Student: How can a nanobody grip a surface where greasy side chains sit among charged ones? The target is GrlR from Acetobacter, a negative regulator of type III secretion, and the site lies mostly on its strands.

The target sequence is: MHMEDGLYAVNFSTANDSGSGVFYVRNNIIRGGDSGMAYFGSYSEDQNGNILGVLRISTHDSSVTSVFGPQAKDFDLIVKGQHNSGNLNLTAIAPDLGNASMKITGRRLLG

The starting nanobody is: QVQLQESGGGLVQAGGSLRLSCAASGSVDQFLRTGWYRQAPGKQRELVAAITVFFRATYANSVKGRFTISRDNAANTVYLQMNSLKPEDTAVYYCNVLAADEDFDFENYWGQGTQVTVSS

Here is the predicted structure of the unmutated complex.
Amino acid sequence: MHMEDGLYAVNFSTANDSGSGVFYVRNNIIRGGDSGMAYFGSYSEDQNGNILGVLRISTHDSSVTSVFGPQAKDFDLIVKGQHNSGNLNLTAIAPDLGNASMKITGRRLLG
Amino acid sequence: QVQLQESGGGLVQAGGSLRLSCAASGSVDQFLRTGWYRQAPGKQRELVAAITVFFRATYANSVKGRFTISRDNAANTVYLQMNSLKPEDTAVYYCNVLAADEDFDFENYWGQGTQVTVSS
């Protein structure tokens, strides 16, 4: 099943912090952000809704701290999980940040 | 299981060049991110450069403009071209591969390291 193009909201958390953001999907390309970080990336989805994605997360406001802490300014985020009917349940790791992990949930907002 | 074979290290004069190679083989479905880390005596291991399956490269500030990472998917090999080498680049360089298997488990694989020594 394919993620539909459109706008998605996400909530993400680590052991010590949480946040939220939005992203837009078009043709398997992701562009989005939150109050401090921009998201750039792509993903693949198989017939069972399994997602694998790679994002670059880059600061756009140095006064805002990432959920991974103040050193996390420009890094890769590697994402896996499930898409089902516009809902996302994902786990991510940041290899450049000691393999720090993140849980991500998301939902489609508008078409 | 992924097996990594590093090559290209050695002794070089300051200002010289080396090209490191990391050939990956094994039974994983997808290599998501491959990179080079280095560890100098008495220091912690640090990222040098990494490249993702979508060919996005990142570099440590200390090597930007001098080092170039590239990937050959047909050969499952990642290269690090190191130019304008300085004595502070002296370290053991380790290849790292982040892969996903069929069960979508993330797996990190490390090479044994290759010594790079830059003399003044």
């Amino acid at each position: 099943m394919h993620m539909e193009d459109g706008l998605y909201a996400v909530n993400f958390s680590t052991a010590n912090d949480s946040g939220s953001g939005v992203f837009y999907v078009r043709n398997n390309i992701i562009r989005g952000g939150d109050s401090g970080m921009a998201y750039f990336g792509s993903y693949s989805e198989d017939q069972n809704g399994n997602i694998l994605g790679v994002l670059r997360i880059s600061t756009h406001d140095s006064s805002v701290t990432s959920v991974f802490g103040p050193q996390a300014k420009d890094f890769d985020l590697i994402v896996k999980g499930q898409h089902n009917s516009g809902n996302l349940n994902l786990t991510a790791i940041a290899p450049d940040l000691g393999n720090a992990s993140m849980k991500i949930t998301g939902r489609r907002l508008l078409g | 299981q992924v097996q990594l074979q590093e090559s290209g290290g050695g002794l070089v004069q300051a200002g010289g060049s080396l090209r490191l190679s990391c050939a990956a083989s094994g039974s994983v479905d997808q290599f998501l991110r491959t990179g080079w880390y280095r560890q100098a005596p008495g220091k912690q291991r640090e990222l040098v450069a990494a490249i993702t399956v979508f060919f996005r490269a990142t570099y440590a500030n200390s090597v930007k403009g001098r080092f170039t990472i590239s990937r050959d998917n047909a050969a499952n090999t990642v290269y690090l071209q190191m130019n304008s080498l300085k004595p502070e680049d002296t370290a053991v360089y380790y290849c790292n591969v982040l892969a996903a298997d069929e069960d979508f488990d993330f797996e990190n694989y490390w090479g044994q390291g290759t010594q790079v020594t830059v003399s003044s």

Tutor: It has to cover nonpolar patches without burying charges that lack partners. Every structure and binding effect here is a computational prediction, not a measurement. Numbering is sequential along each chain, and each step edits the parent sequence, the best binder so far. The starting one has no reliable pose.

Student: Which direction does predicted affinity move with L98M and F104Y in CDR3?

Tutor: It stays about level. A more flexible side chain and an added hydroxyl leave the pose unresolved, and neither edit is kept.

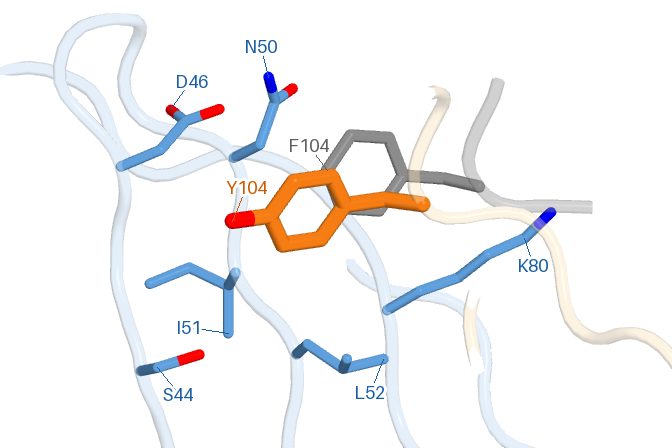
F104Y near target Ser44, Asp46 and Leu52, with the old side chain gray, the new one orange and target residues blue, as in the other close-ups. Here and below, any dashes link polar atoms that lie close in one sampled model; the text follows the consensus of the predictions, so the two can differ.

Student: Do R33N in CDR1 and R56Y in CDR2 weaken or strengthen modelled binding?

Tutor: They weaken it, so both are dropped. Two positive charges go, but with no dependable pose before or after, contacts cannot explain the decline.

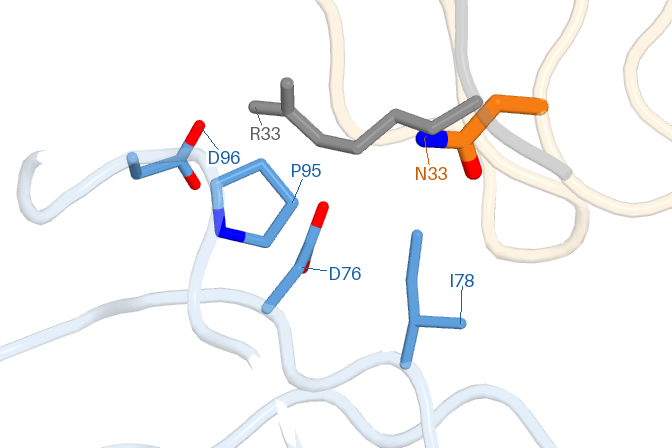
R33N near target Asp76, Pro95 and Asp96.

Student: Is R56Y with A57I, both in CDR2, predicted to be better, worse or the same?

Tutor: Better, and this becomes the parent sequence. A pose emerges, with binder Tyr56 against target Gly41 and Arg56, and binder Ile57 hydrogen bonding through its backbone to that arginine. Replacing a positive charge near the target's arginine with a ring plausibly helps, though the two edits share the credit.

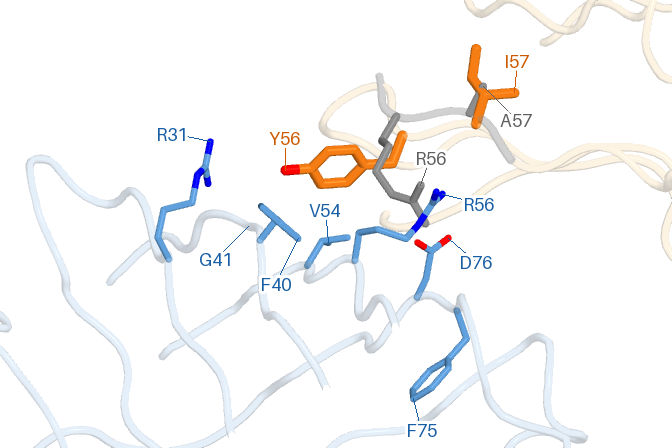
R56Y and A57I near target Gly41, Val54 and Arg56.

Student: What happens to predicted binding with Q30R in CDR1 and F106Y in CDR3?

Tutor: It goes up, and both are carried forward. Binder position 30 has no lasting contact either way. The ring at 106 keeps target Ile78, Lys80 and Ile93 but leaves Val79. Binder Phe104 gains target Ser44 and Glu45, while binder Ala100 loses target Leu52. CDR3 seems to resettle, but I cannot say which edit matters.

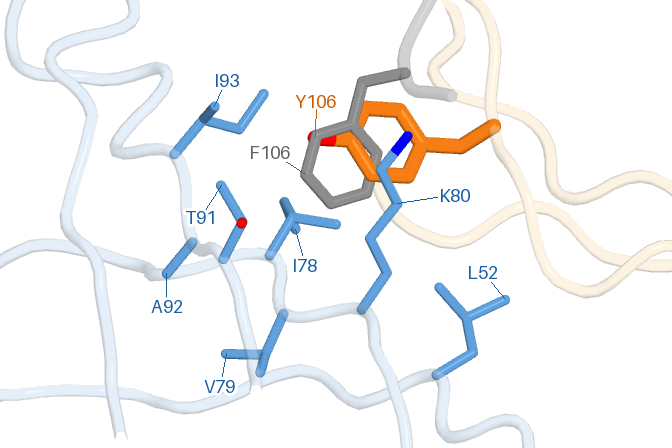
F106Y near target Ile78, Lys80 and Ile93.

Student: Which way do L32F and R33Y in CDR1 move the expected affinity?

Tutor: Sharply downward, with no reliable pose left. In the parent sequence, Leu32 rests on target Leu52 and Val54, while Arg33 touches target Pro95 and forms salt bridges with Asp76 and Asp96. Crowding or lost charge could be responsible; this step cannot separate them.

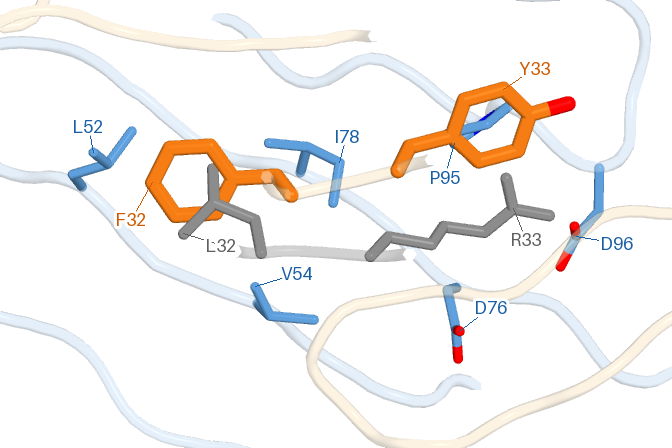
L32F and R33Y near target Leu52, Val54, Asp76 and Asp96.

Student: Does T58E in CDR2 weaken or strengthen predicted binding?

Tutor: It weakens it greatly, and the pose becomes uncertain. Binder Thr58 hydrogen bonds to target Arg56 and Asp96. Glutamate might suit the arginine, but it is longer and probably brings its negative charge too near the aspartate.

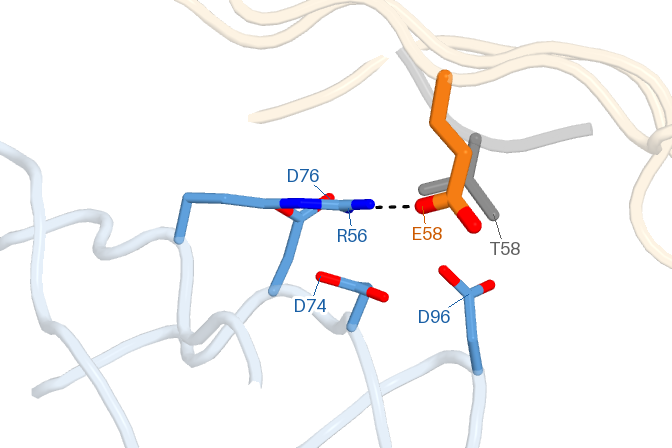
T58E near target Arg56, Asp76 and Asp96.

Student: How do F54Y and Y56L in CDR2 compare with the parent sequence?

Tutor: They are predicted to bind worse. Binder position 54 still touches target Ser42 and Val54 and adds a hydrogen bond to the serine. But Leu56 keeps only target Arg56, where tyrosine also reaches Phe40. Despite new contacts elsewhere, binder Thr52, Val53 and Thr58 each lose one, suggesting that CDR2 shifts.

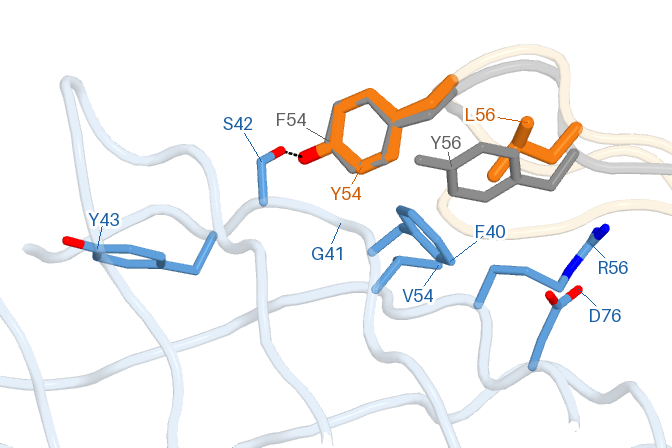
F54Y and Y56L near target Phe40, Ser42, Val54 and Arg56.

Student: What happens with Y56I plus L98N in CDR3?

Tutor: Binding likely falls steeply, and no clear pose remains. The binder gives up both the ring against target Phe40 and Arg56 and the leucine against target Ile78. Polar asparagine would be a poor partner for that isoleucine, but either edit could contribute.

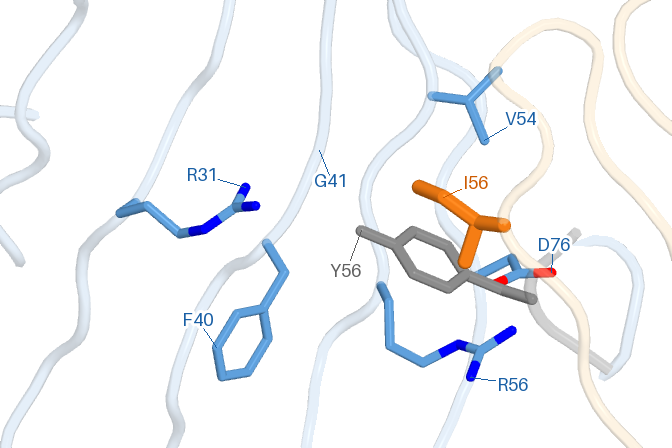
Y56I near target Phe40, Gly41 and Arg56.

Student: Which direction does modelled affinity move with Y56I alone?

Tutor: Downward, though less far, so L98N apparently adds to the previous loss. Like leucine, binder Ile56 touches target Arg56 but misses Phe40, and the same neighbouring CDR2 contacts disappear. A flat ring probably lies along the target's arginine better than a branched chain does.

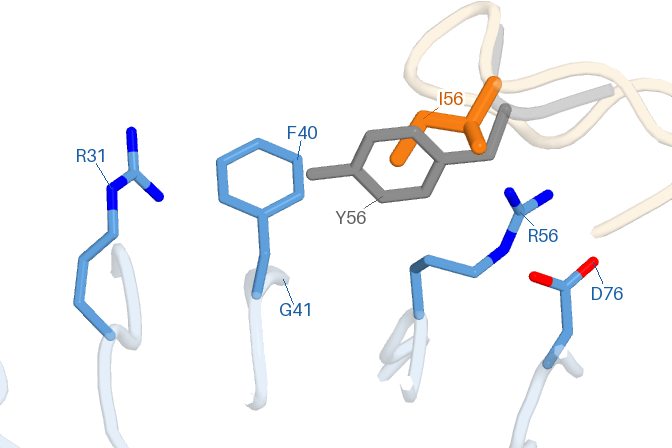
Y56I near target Phe40, Arg56 and Asp76.

Student: Do R33I in CDR1 and D105L in CDR3 weaken or strengthen the computed interaction?

Tutor: They weaken it severely, leaving no trustworthy pose. Nonpolar side chains replace binder Arg33, paired with target Asp76 and Asp96, and binder Asp105, paired with target Lys80. With both changed together, the cost of each is unknown.

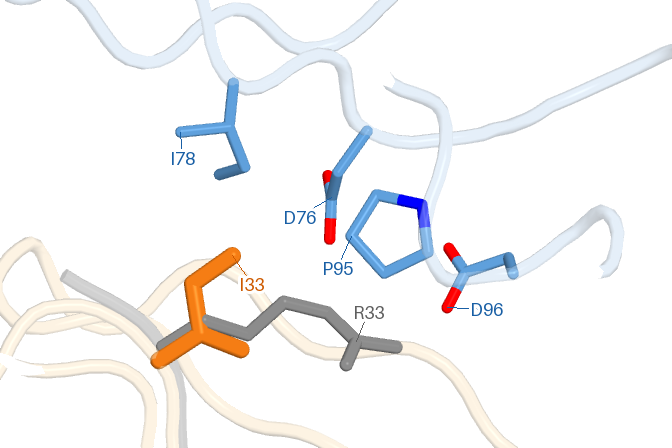
R33I near target Asp76, Pro95 and Asp96, with the variant overlaid on the parent's pose.

Student: Is R33Y alone better, worse or the same in the prediction?

Tutor: Better, and it joins the parent sequence. Both salt bridges go, yet binder Tyr33 stays against target Pro95. Binder Leu32 gains target Ile78, and binder Leu98 gains Pro95. Aromatic rings sit well on proline, and the added packing seems to outweigh the charge pairs. This also casts suspicion on L32F in the earlier pairing.

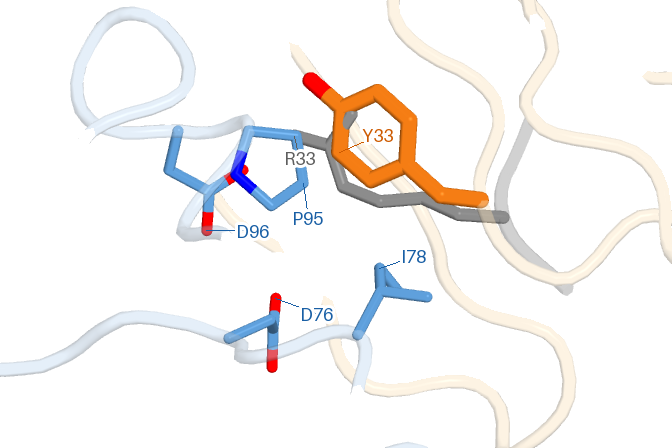
R33Y near target Asp76, Ile78, Pro95 and Asp96.

Student: What happens to expected binding with V53I in CDR2 and F104D in CDR3?

Tutor: It drops heavily, and the pose is unresolved. Binder Val53 touches target Val54, while binder Phe104 spreads across target Ser44, Glu45, Asp46, Asn50 and Leu52. Aspartate would lose that coverage and face two acids, although the larger residue at 53 may also hurt.

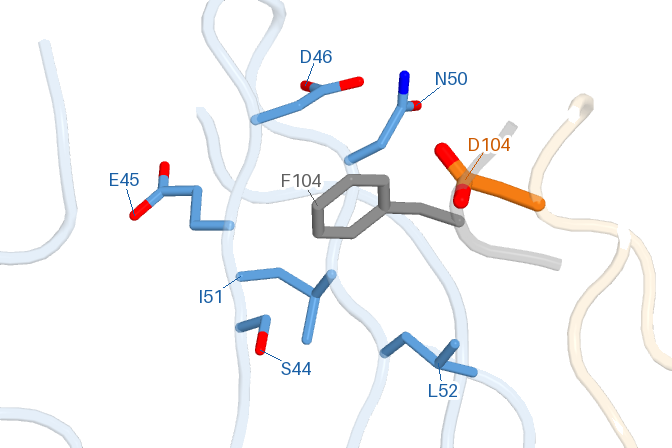
F104D near target Glu45, Asp46 and Leu52, with the variant overlaid on the parent's pose.

Student: Which way does predicted affinity go with T52V and V53I in CDR2?

Tutor: Far downward, again without a reliable pose. Both binder residues normally touch target Val54, and Thr52 also meets target Asp76. One edit removes a hydroxyl and the other adds bulk, so two explanations remain open.

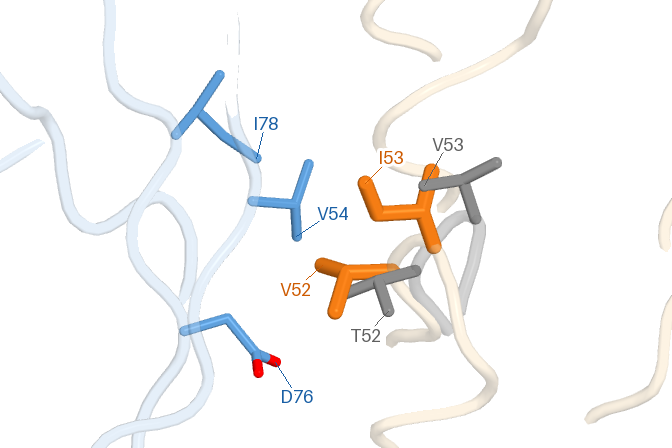
T52V and V53I near target Val54 and Asp76, with the variant overlaid on the parent's pose.

Student: Does T52V by itself weaken or strengthen modelled binding?

Tutor: It weakens it greatly, and is enough to unsettle the pose. Valine has nearly threonine's shape, which points to the hydroxyl. It may suit the polar surroundings of target Asp76 or support the binder's loop, though no hydrogen bond from it to the target is predicted.

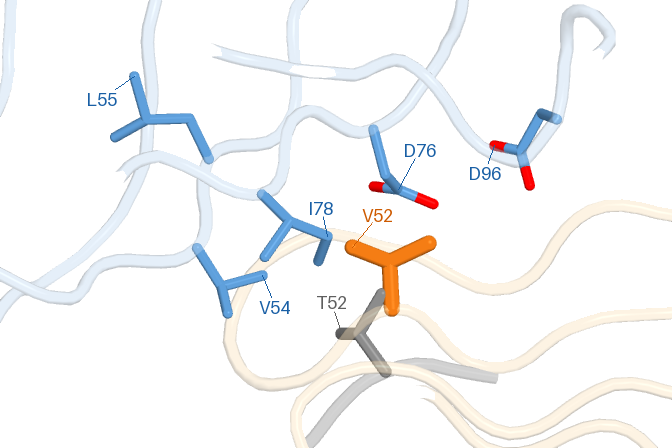
T52V near target Val54 and Asp76, with the variant overlaid on the parent's pose.

Student: Is V53I with Y106F in CDR3 better, worse or the same?

Tutor: Much worse, by prediction. Binder Ile53 only grazes target Val54, while Phe106 keeps target Ile78, Lys80 and Ile93 and adds Val79. Some contacts appear elsewhere, but binder Leu32, Leu98 and Phe104 lose target Val54, Pro95 and Ser44 respectively. The extra bulk at 53 may displace the binder.

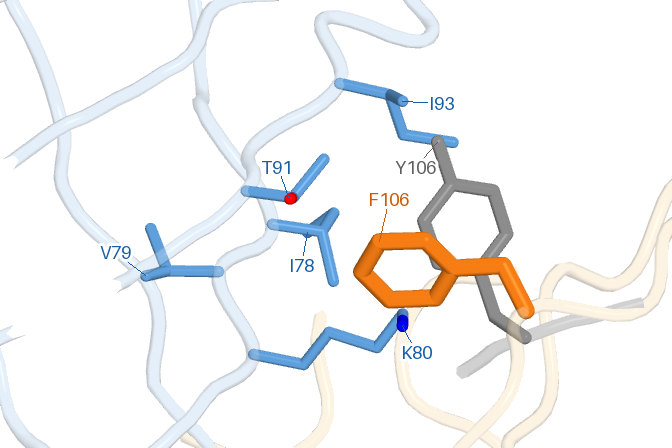
Y106F near target Ile78, Lys80 and Ile93, with the old binder overlaid on the new pose.

Student: What happens when V53I comes with D105E in CDR3?

Tutor: Binding likely declines sharply, with no clear pose. Glutamate keeps the charge that pairs binder Asp105 with target Lys80, but lengthens its reach. Every variant carrying V53I fares badly, so poor fit against target Val54 is a suspect, though that edit never appears alone.

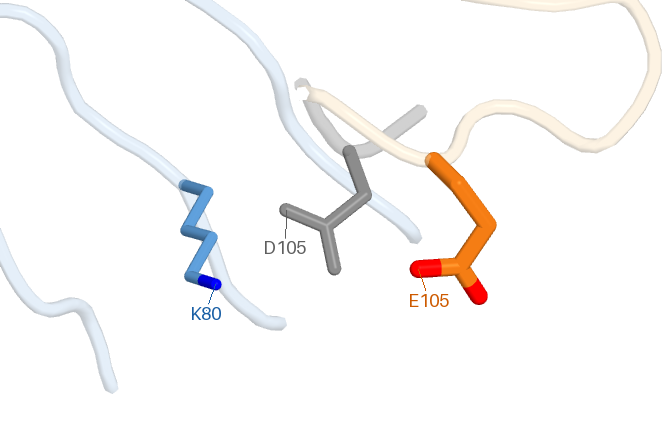
D105E near target Lys80, with the variant overlaid on the parent's pose.

Student: Which direction does computed affinity move with A100L and Y106F in CDR3?

Tutor: It stays about where it is, and the parent sequence stands. Binder Ala100 skims target Leu52, and leucine merely skims that and Lys80. Phe106 keeps the tyrosine's partners and adds target Thr91. Binder Phe54 gains contacts while Leu32, Thr52 and Val53 each lose one, so the changes may offset each other.

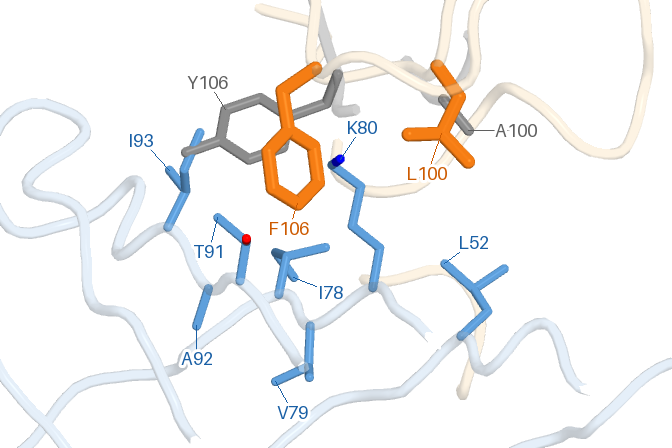
A100L and Y106F near target Leu52, Ile78, Lys80 and Ile93, with the old binder overlaid on the new pose.

Student: Do D101S and Y106F in CDR3 weaken or strengthen predicted binding?

Tutor: They weaken it greatly, and the pose becomes unreliable. Phenylalanine at 106, where the ring meets target Ile78, Lys80 and Ile93, is tolerated in the previous step, which points toward D101S. Binder Asp101 has no lasting target contact, so the contacts do not explain this; perhaps it shapes the loop.

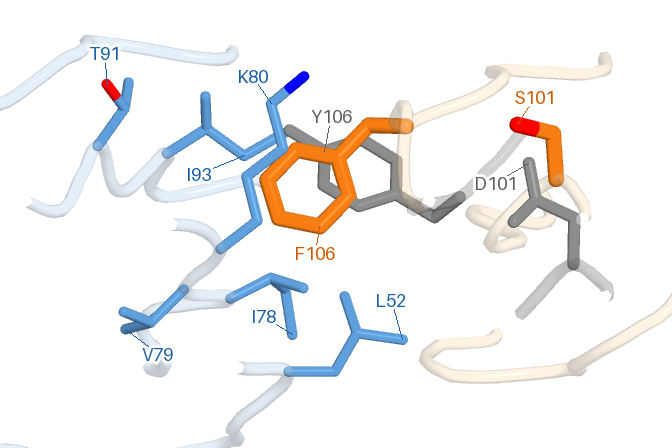
D101S and Y106F near target Ile78, Lys80 and Ile93.

Student: Which design is best overall?

Tutor: The one carrying Q30R, R33Y, R56Y, A57I and F106Y. It is predicted to bind far better than the start, with moderate confidence in its interface.

Its sequence is: QVQLQESGGGLVQAGGSLRLSCAASGSVDRFLYTGWYRQAPGKQRELVAAITVFFYITYANSVKGRFTISRDNAANTVYLQMNSLKPEDTAVYYCNVLAADEDFDYENYWGQGTQVTVSS

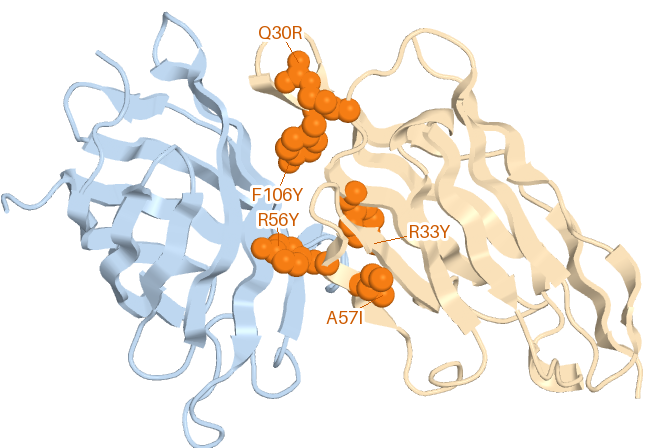
The whole final complex, with the target pale blue, the binder pale orange and side chains that differ from the start as orange spheres.

Student: So what does this target want from a binder?

Tutor: The predictions favor aromatic rings supported by compact nonpolar residues. Binder Tyr33 and Leu98 cover target Pro95, whose backbone hydrogen bonds to framework Tyr37. Binder Leu32, Val53 and Phe54 gather around target Val54, and binder Tyr56 lies against target Arg56. In CDR3, Phe104 covers the patch around target Leu52, and a ring at 106 covers target Ile78, Lys80 and Ile93.

They also favor a few well-placed polar groups: binder Thr52 beside target Asp76, Thr58 between target Arg56 and Asp96, the Ile57 backbone bonded to that arginine, and Asp105 paired with target Lys80.

Single edits argue against valine at binder position 52, isoleucine at 56 and glutamate at 58. Paired edits suggest, less firmly, avoiding extra bulk at 32 and 53, asparagine at 98, an acid at 104 and the loss of Asp101. A salt bridge is not automatically worth keeping: at 33, the predictions prefer a ring against the target's proline.